# Editing a helical minibinder against phage tail assembly chaperone G

A glutamate on one of the target's helices stands out at this site: the starting minibinder is modelled with both an arginine and a lysine paired to its charge. The target is phage tail assembly chaperone G from Bacillaceae, possibly one domain of it. Every structure and effect here is predicted, and none rests on a binding measurement.

Target: MIKLTLRNPETGKNNTYTETFVSSRHLREVVEFGTKTEKGELNEVEQLDEMITIVASAFSSENVTYDSILDGLSSNKLNETLDGIMTQILGGSDEDDESGKQKAEHTKSH

Starting binder: SDKEEILELAEELAPALSRQIKKFIEELEKYKKDGGEGSEEKERKLRSSFRMIFFLFKALIKLLKRFFS

The two are predicted to dock like this:
């Protein structure tokens, strides 16, 4: 499960979005982002842009968009938040997607 | 099936992690050479480099957990 909280700048209200299924496509995108960044293929602006794009595509909600992510996260928390979500994508269901922790019996069989 | 893809991704991450560790060591040596005079830019670069190590390391660990699950 992946989770993102965005502030609506017009109302100041926070909205939390979750996804319980993260596809292998998103896993590959996160890995490729990491290797491209390490190879120096992306400048800081491009890194941020790719992070936002990957995160937005991982949520099915129409309210999680490139713009809503930029507008809903403070500038000093933006990178930390995006890094956290991309790390959750890498973990797949292992961190908390087993529909709760007692679903660990599914983990041992899967 | 999925294990082959997971291994492929891990094989991409491992050398990337190695290279990033080398970059961090280089940045740390520059910081020490300058006497750590409180340069915010050098400290920020060190933190950014370390965050990338941590990101790559977490990514590799999570892939390995999936591979062995």
């Amino acid at each position: 499960m992946i989770k993102l909280t965005l502030r609506n700048p017009e109302t100041g209200k926070n909205n939390t979005y979750t996804e319980t299924f993260v596809s292998s496509r998103h896993l590959r995108e996160v890995v490729e982002f990491g290797t491209k960044t390490e190879k120096g293929e992306l400048n800081e602006v491009e890194q941020l842009d790719e992070m936002i794009t990957i995160v937005a595509s991982a949520f099915s909600s129409e309210n999680v968009t490139y713009d809503s992510i930029l507008d809903g996260l403070s500038s000093n928390k933006l990178n930390e938040t995006l890094d956290g979500i991309m790390t959750q994508i890498l973990g797949g269901s292992d961190e908390d997607d087993e529909s709760g922790k007692q679903k660990a019996e599914h983990t041992k069989s899967h | 099936s999925d294990k082959e893809e997971i291994l492929e991704l891990a094989e991409e991450l491992a050398p990337a992690l190695s290279r990033q560790i080398k970059k961090f060591i280089e940045e740390l040596e520059k910081y020490k050479k300058d006497g750590g005079e409180g340069s915010e830019e050098k400290e920020r670069k060190l933190r950014s480099s370390f965050r990338m190590i941590f990101f790559l390391f977490k990514a590799l660990i999570k892939l390995l957990k999936r591979f062995f699950s």

That glutamate is the target's Glu38. The binder's first helix runs past it and along target Val31 and Arg28, while the second reaches target Met86, Thr87 and Leu90. Each mutant is compared with the incumbent, the best design so far.

## L9V and E12N

What happens when the first helix takes L9V and E12N?

Prediction: binding is greatly reduced. Binder Leu9 rests against target Leu27, Arg28 and Val31, while binder Glu12 only grazes the site. The mutant has no reliable placement. Valine's shorter reach may matter, but both new residues also suit helices less well.

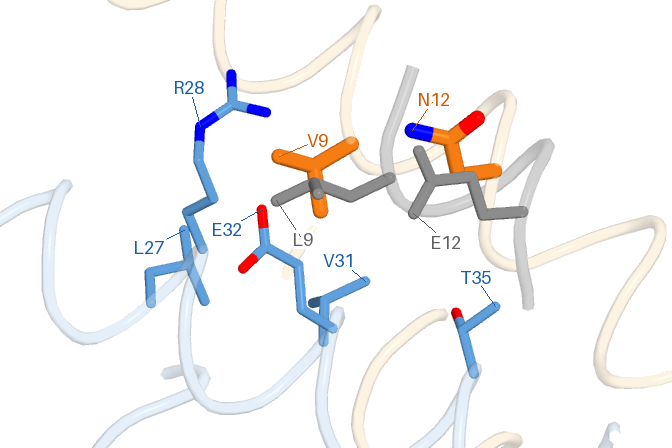
L9V and E12N near target Leu27, Arg28 and Val31, with old side chains gray, new ones orange and target residues blue. Throughout, dashed lines are the polar contacts of just the one model drawn; the discussion ignores those that don't recur across predictions.

## R19L and K62H

How does the binder fare with R19L and K62H, one in each helix?

Prediction: a large reduction in binding, with no convincing pose. Binder Arg19 forms a salt bridge with target Glu38, which leucine cannot do. Binder Lys62 lies along target Leu90 and Gly91, where histidine would be shorter and stiffer. Either loss could be responsible.

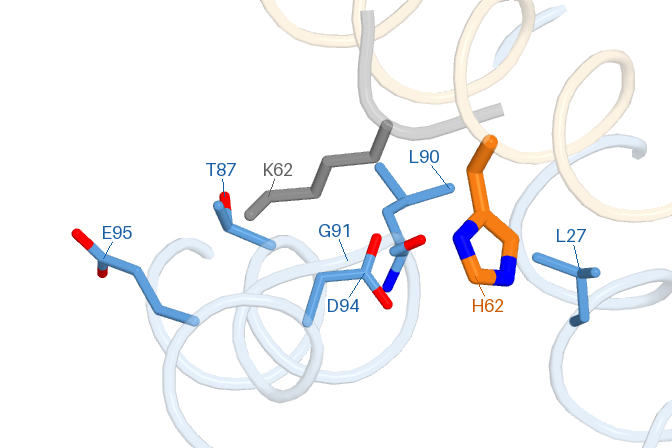
K62H beside target Thr87, Leu90 and Gly91.

## L9I and F55Y

Do two conservative edits, L9I and F55Y, make a difference?

Prediction: binding is sharply reduced, and the placement becomes uncertain. Isoleucine branches nearer the backbone than binder Leu9, which could disturb the fit at target Arg28. Tyrosine adds a hydroxyl to binder Phe55, which sits against target Val30, Gly34 and Met86. Their effects cannot be separated.

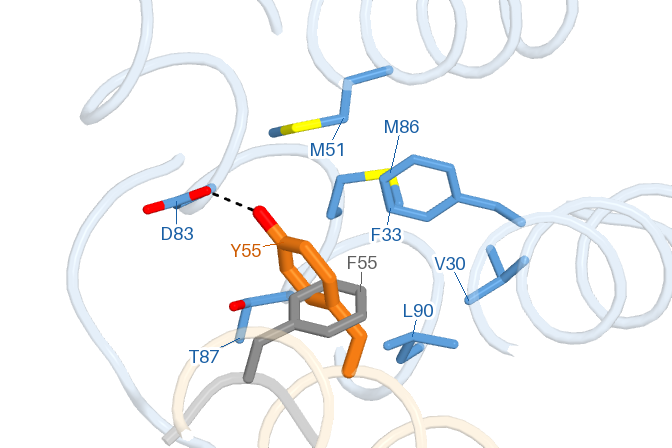
F55Y among target Val30, Asp83 and Met86.

## R51Q, F55Y and K58L

What if the second helix carries R51Q, F55Y and K58L?

Prediction: binding is reduced. In the incumbent, binder Arg51 brushes target Asp83, Phe55 meets target Met86, and Lys58 leans on target Thr87. Removing positive charge near an aspartate could be costly, but no dependable pose is available to check that idea.

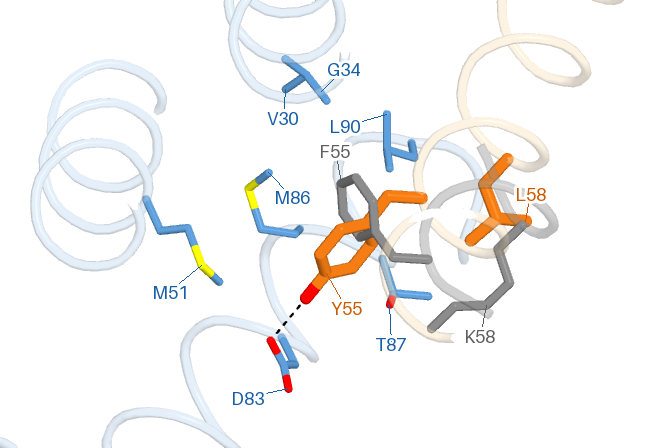
F55Y and K58L near target Asp83, Met86 and Thr87.

## A16V and F54K

Where do A16V and F54K take the design?

Prediction: binding is improved, and both edits carry forward. Binder Val16 keeps alanine's contact with target Glu38 and adds Thr35, plausibly filling spare room. Binder position 54 has no consistent contact with either side chain. Elsewhere, binder Arg51 gains a salt bridge to target Asp83, while binder Leu56 and Leu63 lose some packing. Neither edit can claim the gain alone.

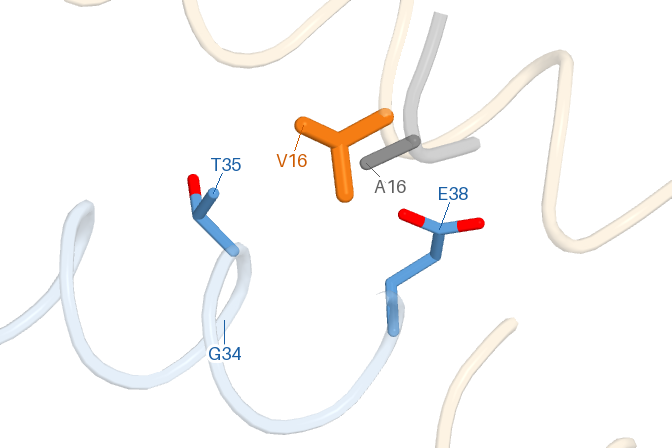
A16V beside target Gly34, Thr35 and Glu38.

## L9K and R19K

What do two lysines, L9K and R19K, do in the first helix?

Prediction: binding is heavily reduced, leaving no settled pose. Binder Lys9 would bring positive charge to the spot where leucine meets target Arg28 and Val31. Binder Lys19 keeps its charge but lacks arginine's broad hydrogen-bonding tip for target Glu38. Repulsion at position 9 is a reasonable suspect.

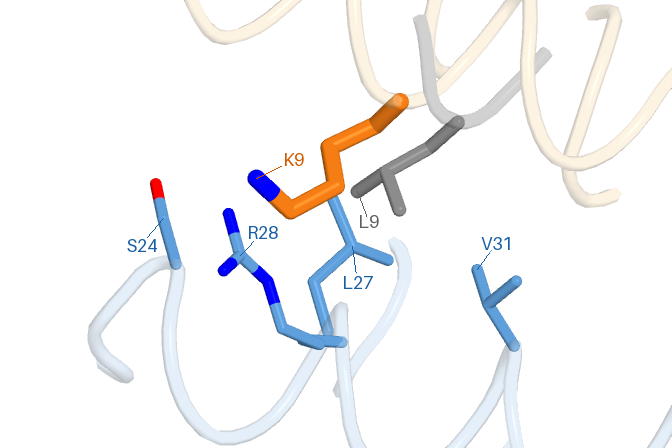
L9K near target Leu27, Arg28 and Val31.

## L9M and K62R

And L9M with K62R, which both keep their chemical class?

Prediction: binding is reduced. Binder Met9 still touches target Arg28 but gives up Leu27 and Val31. Binder Arg62 keeps target Leu90 and Gly91 but loses Thr87. A new salt bridge from binder Glu12 to target Arg28 apparently fails to offset the thinner packing.

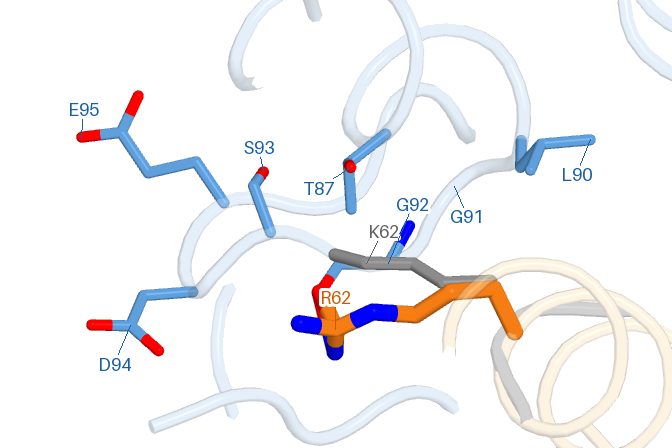
K62R beside target Thr87, Leu90 and Gly91.

## L13E and K65Y

What follows from L13E and K65Y?

Prediction: a steep reduction in binding, and no trustworthy complex. Binder Leu13 covers target Val31, whereas binder Lys65 only skims target Asp94. Putting a carboxylate against a nonpolar side chain seems the likelier problem, because the charge must shed water without gaining a partner.

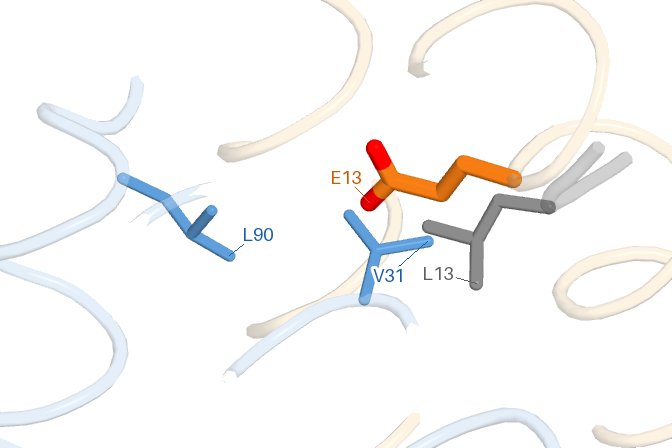
L13E near target Val31 and Leu90.

## E8K and R44L

How much do E8K and R44L matter?

Prediction: binding is essentially unchanged, so the incumbent stays. Binder Glu8 and Arg44 make only glancing contact with target Arg28 and Glu44, respectively. Lys8 now puts a like charge near that arginine, and Leu44 finds no lasting partner. Such loosely engaged positions probably leave room for side chains to turn toward water.

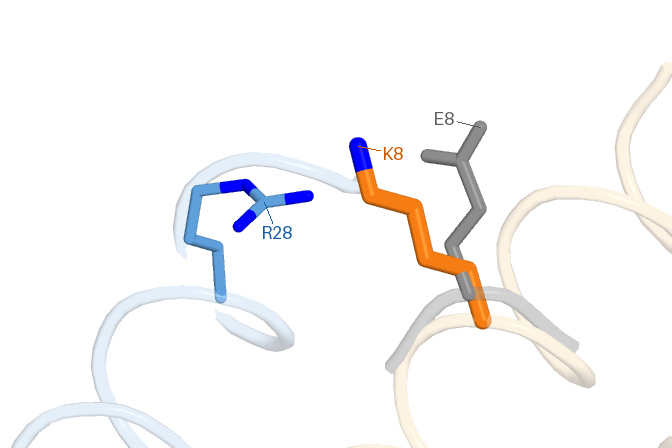
E8K beside target Arg28.

## L63V and R66V

What comes of L63V and R66V, near the binder's C-terminus?

Prediction: binding is strongly reduced, and the pose is in doubt. Binder Leu63 contacts target Leu90. Binder Arg66 lies on target Leu27 and hydrogen-bonds to the backbone of Leu90. Valines probably cannot span these distances, and their side chains offer no hydrogen bond.

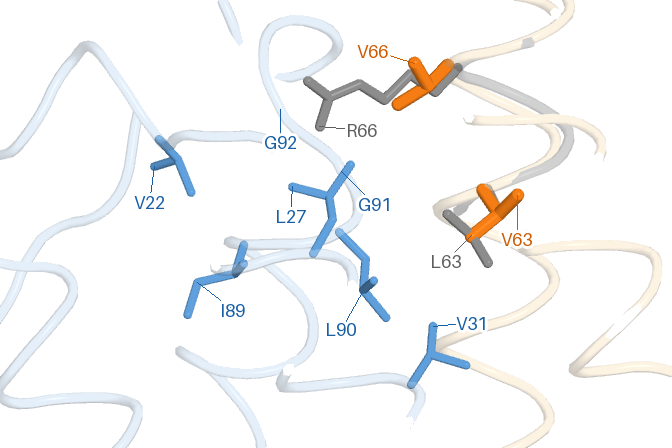
L63V and R66V near target Leu27 and Leu90, with the mutant laid onto the earlier design's pose.

## E12Q and R51Y

Which way do E12Q and R51Y move the design?

Prediction: binding is much reduced, with no credible placement. Binder Glu12 touches target Val31, and glutamine is similar in size. Tyrosine cannot reproduce the salt bridge between binder Arg51 and target Asp83, making this the more suspicious edit, though it is not tested alone.

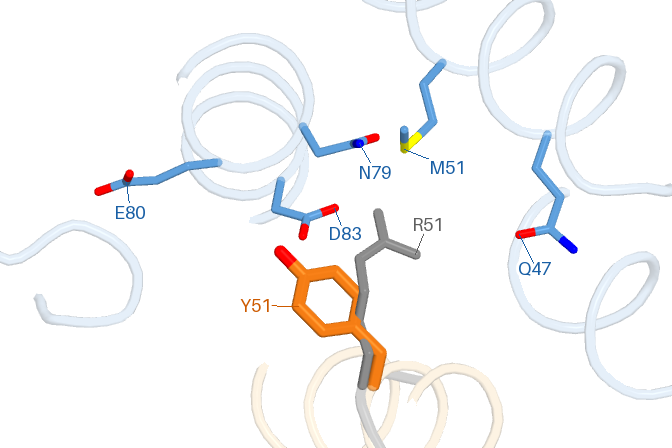
R51Y near target Met51 and Asp83, with the mutant laid onto the earlier design's pose.

## F55Y and K58L

What about F55Y and K58L on the present incumbent?

Prediction: binding is improved, and the pair is kept. Binder Tyr55 retains target Phe33 and Met86, trades Thr87 for Met51 and Leu90, and hydrogen-bonds to Asp83. Binder Leu58 settles on target Thr87 and Leu90, where lysine makes little contact. Binder Arg51 swaps its salt bridge for packing on target Met51 and Asp83.

Fuller nonpolar cover may explain the gain. The same pair fares worse alongside R51Q, but that mutant also lacks A16V and F54K, so glutamine is not proven to be the cause.

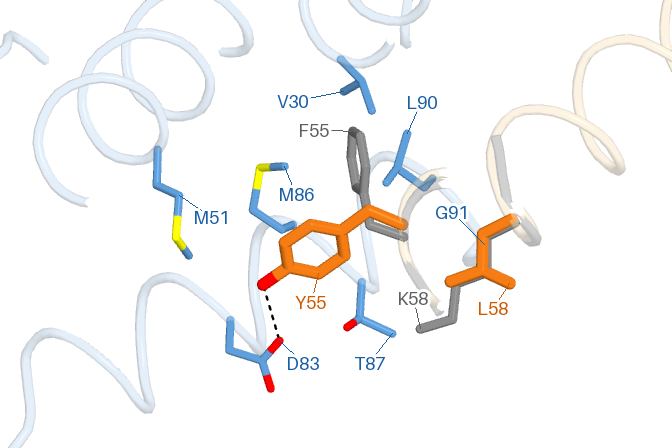
F55Y and K58L near target Asp83, Met86, Thr87 and Leu90, with the old binder laid onto the new pose.

## A59R and R66K

How does the second helix respond to A59R and R66K?

Prediction: binding is severely reduced, and no firm pose emerges. Binder Ala59 sits just within reach of target Leu27, Val30 and Leu90, a nonpolar space probably too tight for arginine. Lysine may also fail to reproduce the hydrogen bonds from binder Arg66 to target Ser24 and the Val22 backbone.

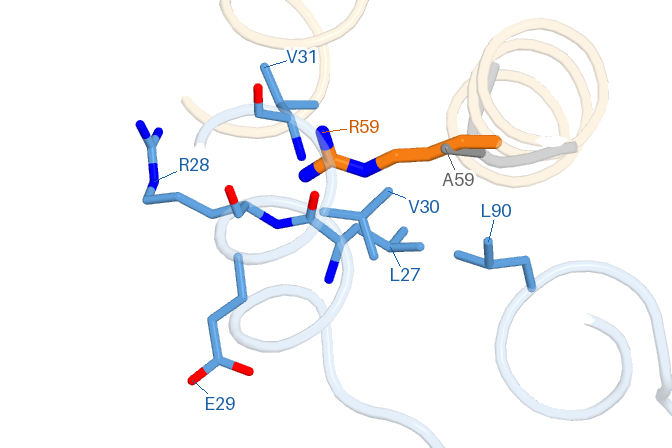
A59R near target Leu27, Val30 and Leu90, with the mutant laid onto the earlier design's pose.

## Y55F and A59G

What is the effect of trimming side chains with Y55F and A59G?

Prediction: binding is reduced. Binder Phe55 keeps the ring's packing but loses the hydrogen bond to target Asp83. Binder Gly59 no longer reaches target Val30 and may loosen the helix. Binder Lys54 also loses a hydrogen bond to target Thr87. New polar contacts from binder Lys62 and Arg66 seem not to compensate.

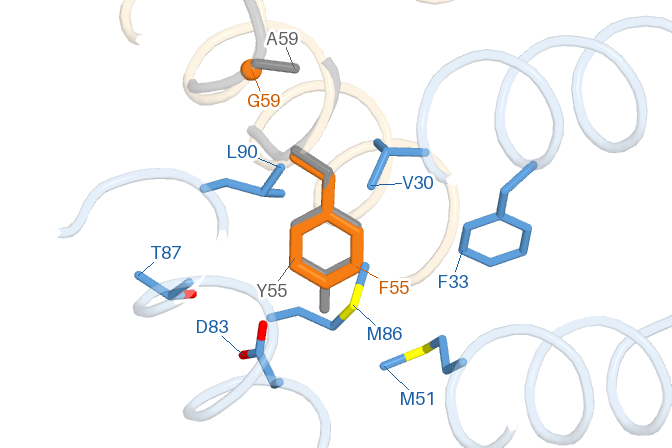
Y55F and A59G near target Val30, Asp83 and Leu90.

## E12I, Q20L and A59T

What results from combining E12I, Q20L and A59T?

Prediction: improved binding, so all three join the incumbent. Binder Ile12 stays on target Val31 but gives up a salt bridge to Arg28, which binder Glu8 now engages. Binder Leu20 and Thr59 turn faint contacts into packing on target Glu38 and Leu27, respectively. Closer fit plausibly outweighs the packing lost by binder Val16 and Tyr55, though no edit is isolated.

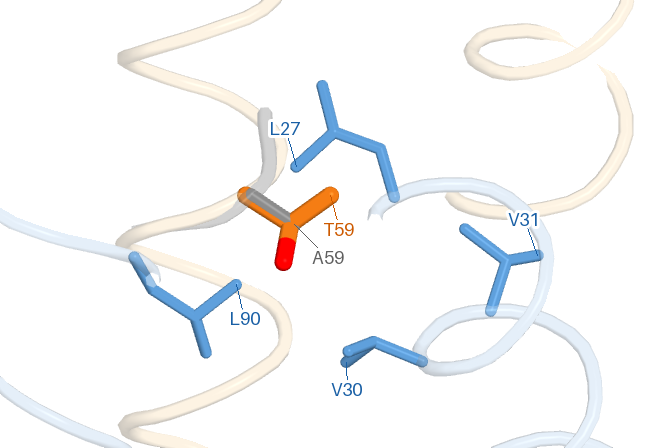
A59T beside target Leu27, Val30 and Leu90.

## L9I and R19Y

How does this incumbent take L9I and R19Y?

Prediction: binding is reduced by a wide margin, with no reliable pose. Binder Leu9 lies against target Arg28, and binder Arg19 pairs with target Glu38. Isoleucine changes the shape at one contact and tyrosine removes the charge at the other, so either could explain it.

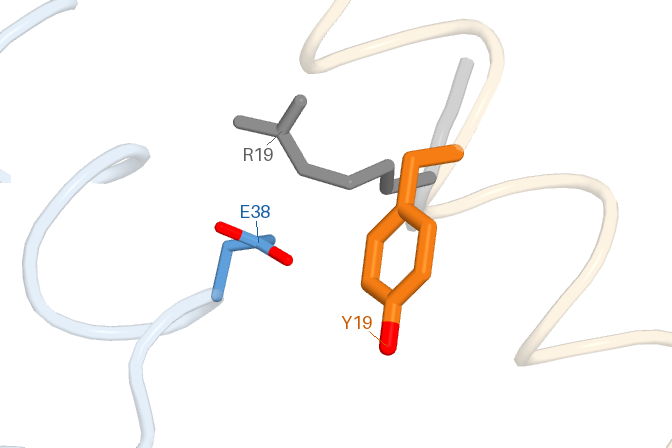
R19Y near target Glu38, with the mutant laid onto the earlier design's pose.

## S48L and S49M

What happens when neighboring serines change, in S48L and S49M?

Prediction: binding is improved, and both edits stay. Binder Leu48 exchanges serine's hydrogen bond to target Gln47 for packing on target Glu44. Binder Met49, like the serine it replaces, has no steady target contact, though both new residues favor helices more. Binder Tyr55 regains target Phe33, binder Lys62 pairs with target Asp94, and binder Leu56 loses target Val30.

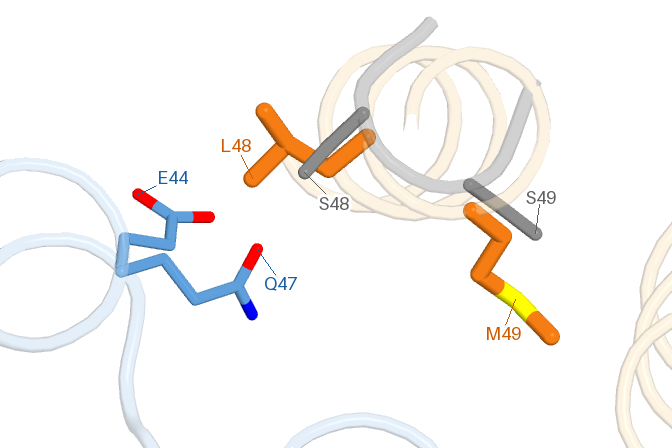
S48L and S49M near target Glu44 and Gln47.

## The resulting design

The best design carries E12I, A16V, Q20L, S48L, S49M, F54K, F55Y, K58L and A59T. Its predicted binding is greatly improved over the start, and its interface is modelled with confidence.

Final binder: SDKEEILELAEILAPVLSRLIKKFIEELEKYKKDGGEGSEEKERKLRLMFRMIKYLFLTLIKLLKRFFS

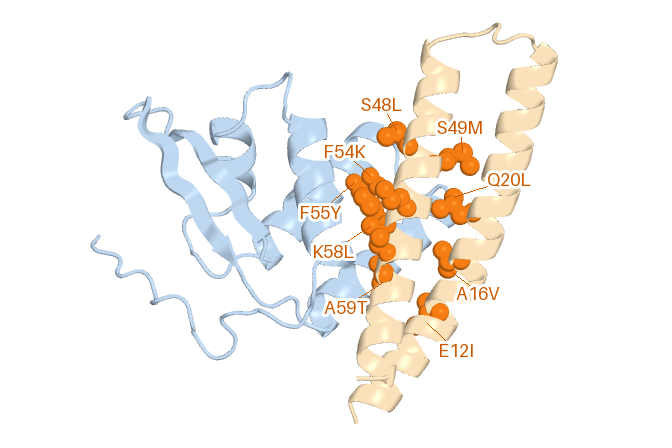
The whole final complex, with the target pale blue, the binder pale orange and side chains that differ from the start as orange spheres.

## What this target wants

On the binder's first helix, the predictions favor nonpolar side chains at positions 9, 12, 13, 16 and 20, covering the target from Arg28 through Val31 to Glu38. Binder Arg19 and Lys23 supply the charge that suits target Glu38.

On the second helix, they favor Tyr55, whose ring meets target Phe33, Met86 and Leu90 while its hydroxyl reaches Asp83. Around it belong leucines at binder positions 48, 58 and 63, a compact threonine at 59, and Arg51 beside target Asp83. Long, basic side chains at binder positions 62 and 66 can both lie on target Leu27 and pair with Asp94.

The predictions discourage replacing binder Leu9, Arg19, Arg51 or Arg66, placing a charge at 13, and using either arginine or glycine at 59. Because every mutant combines edits, these preferences remain inferences about modelled binding.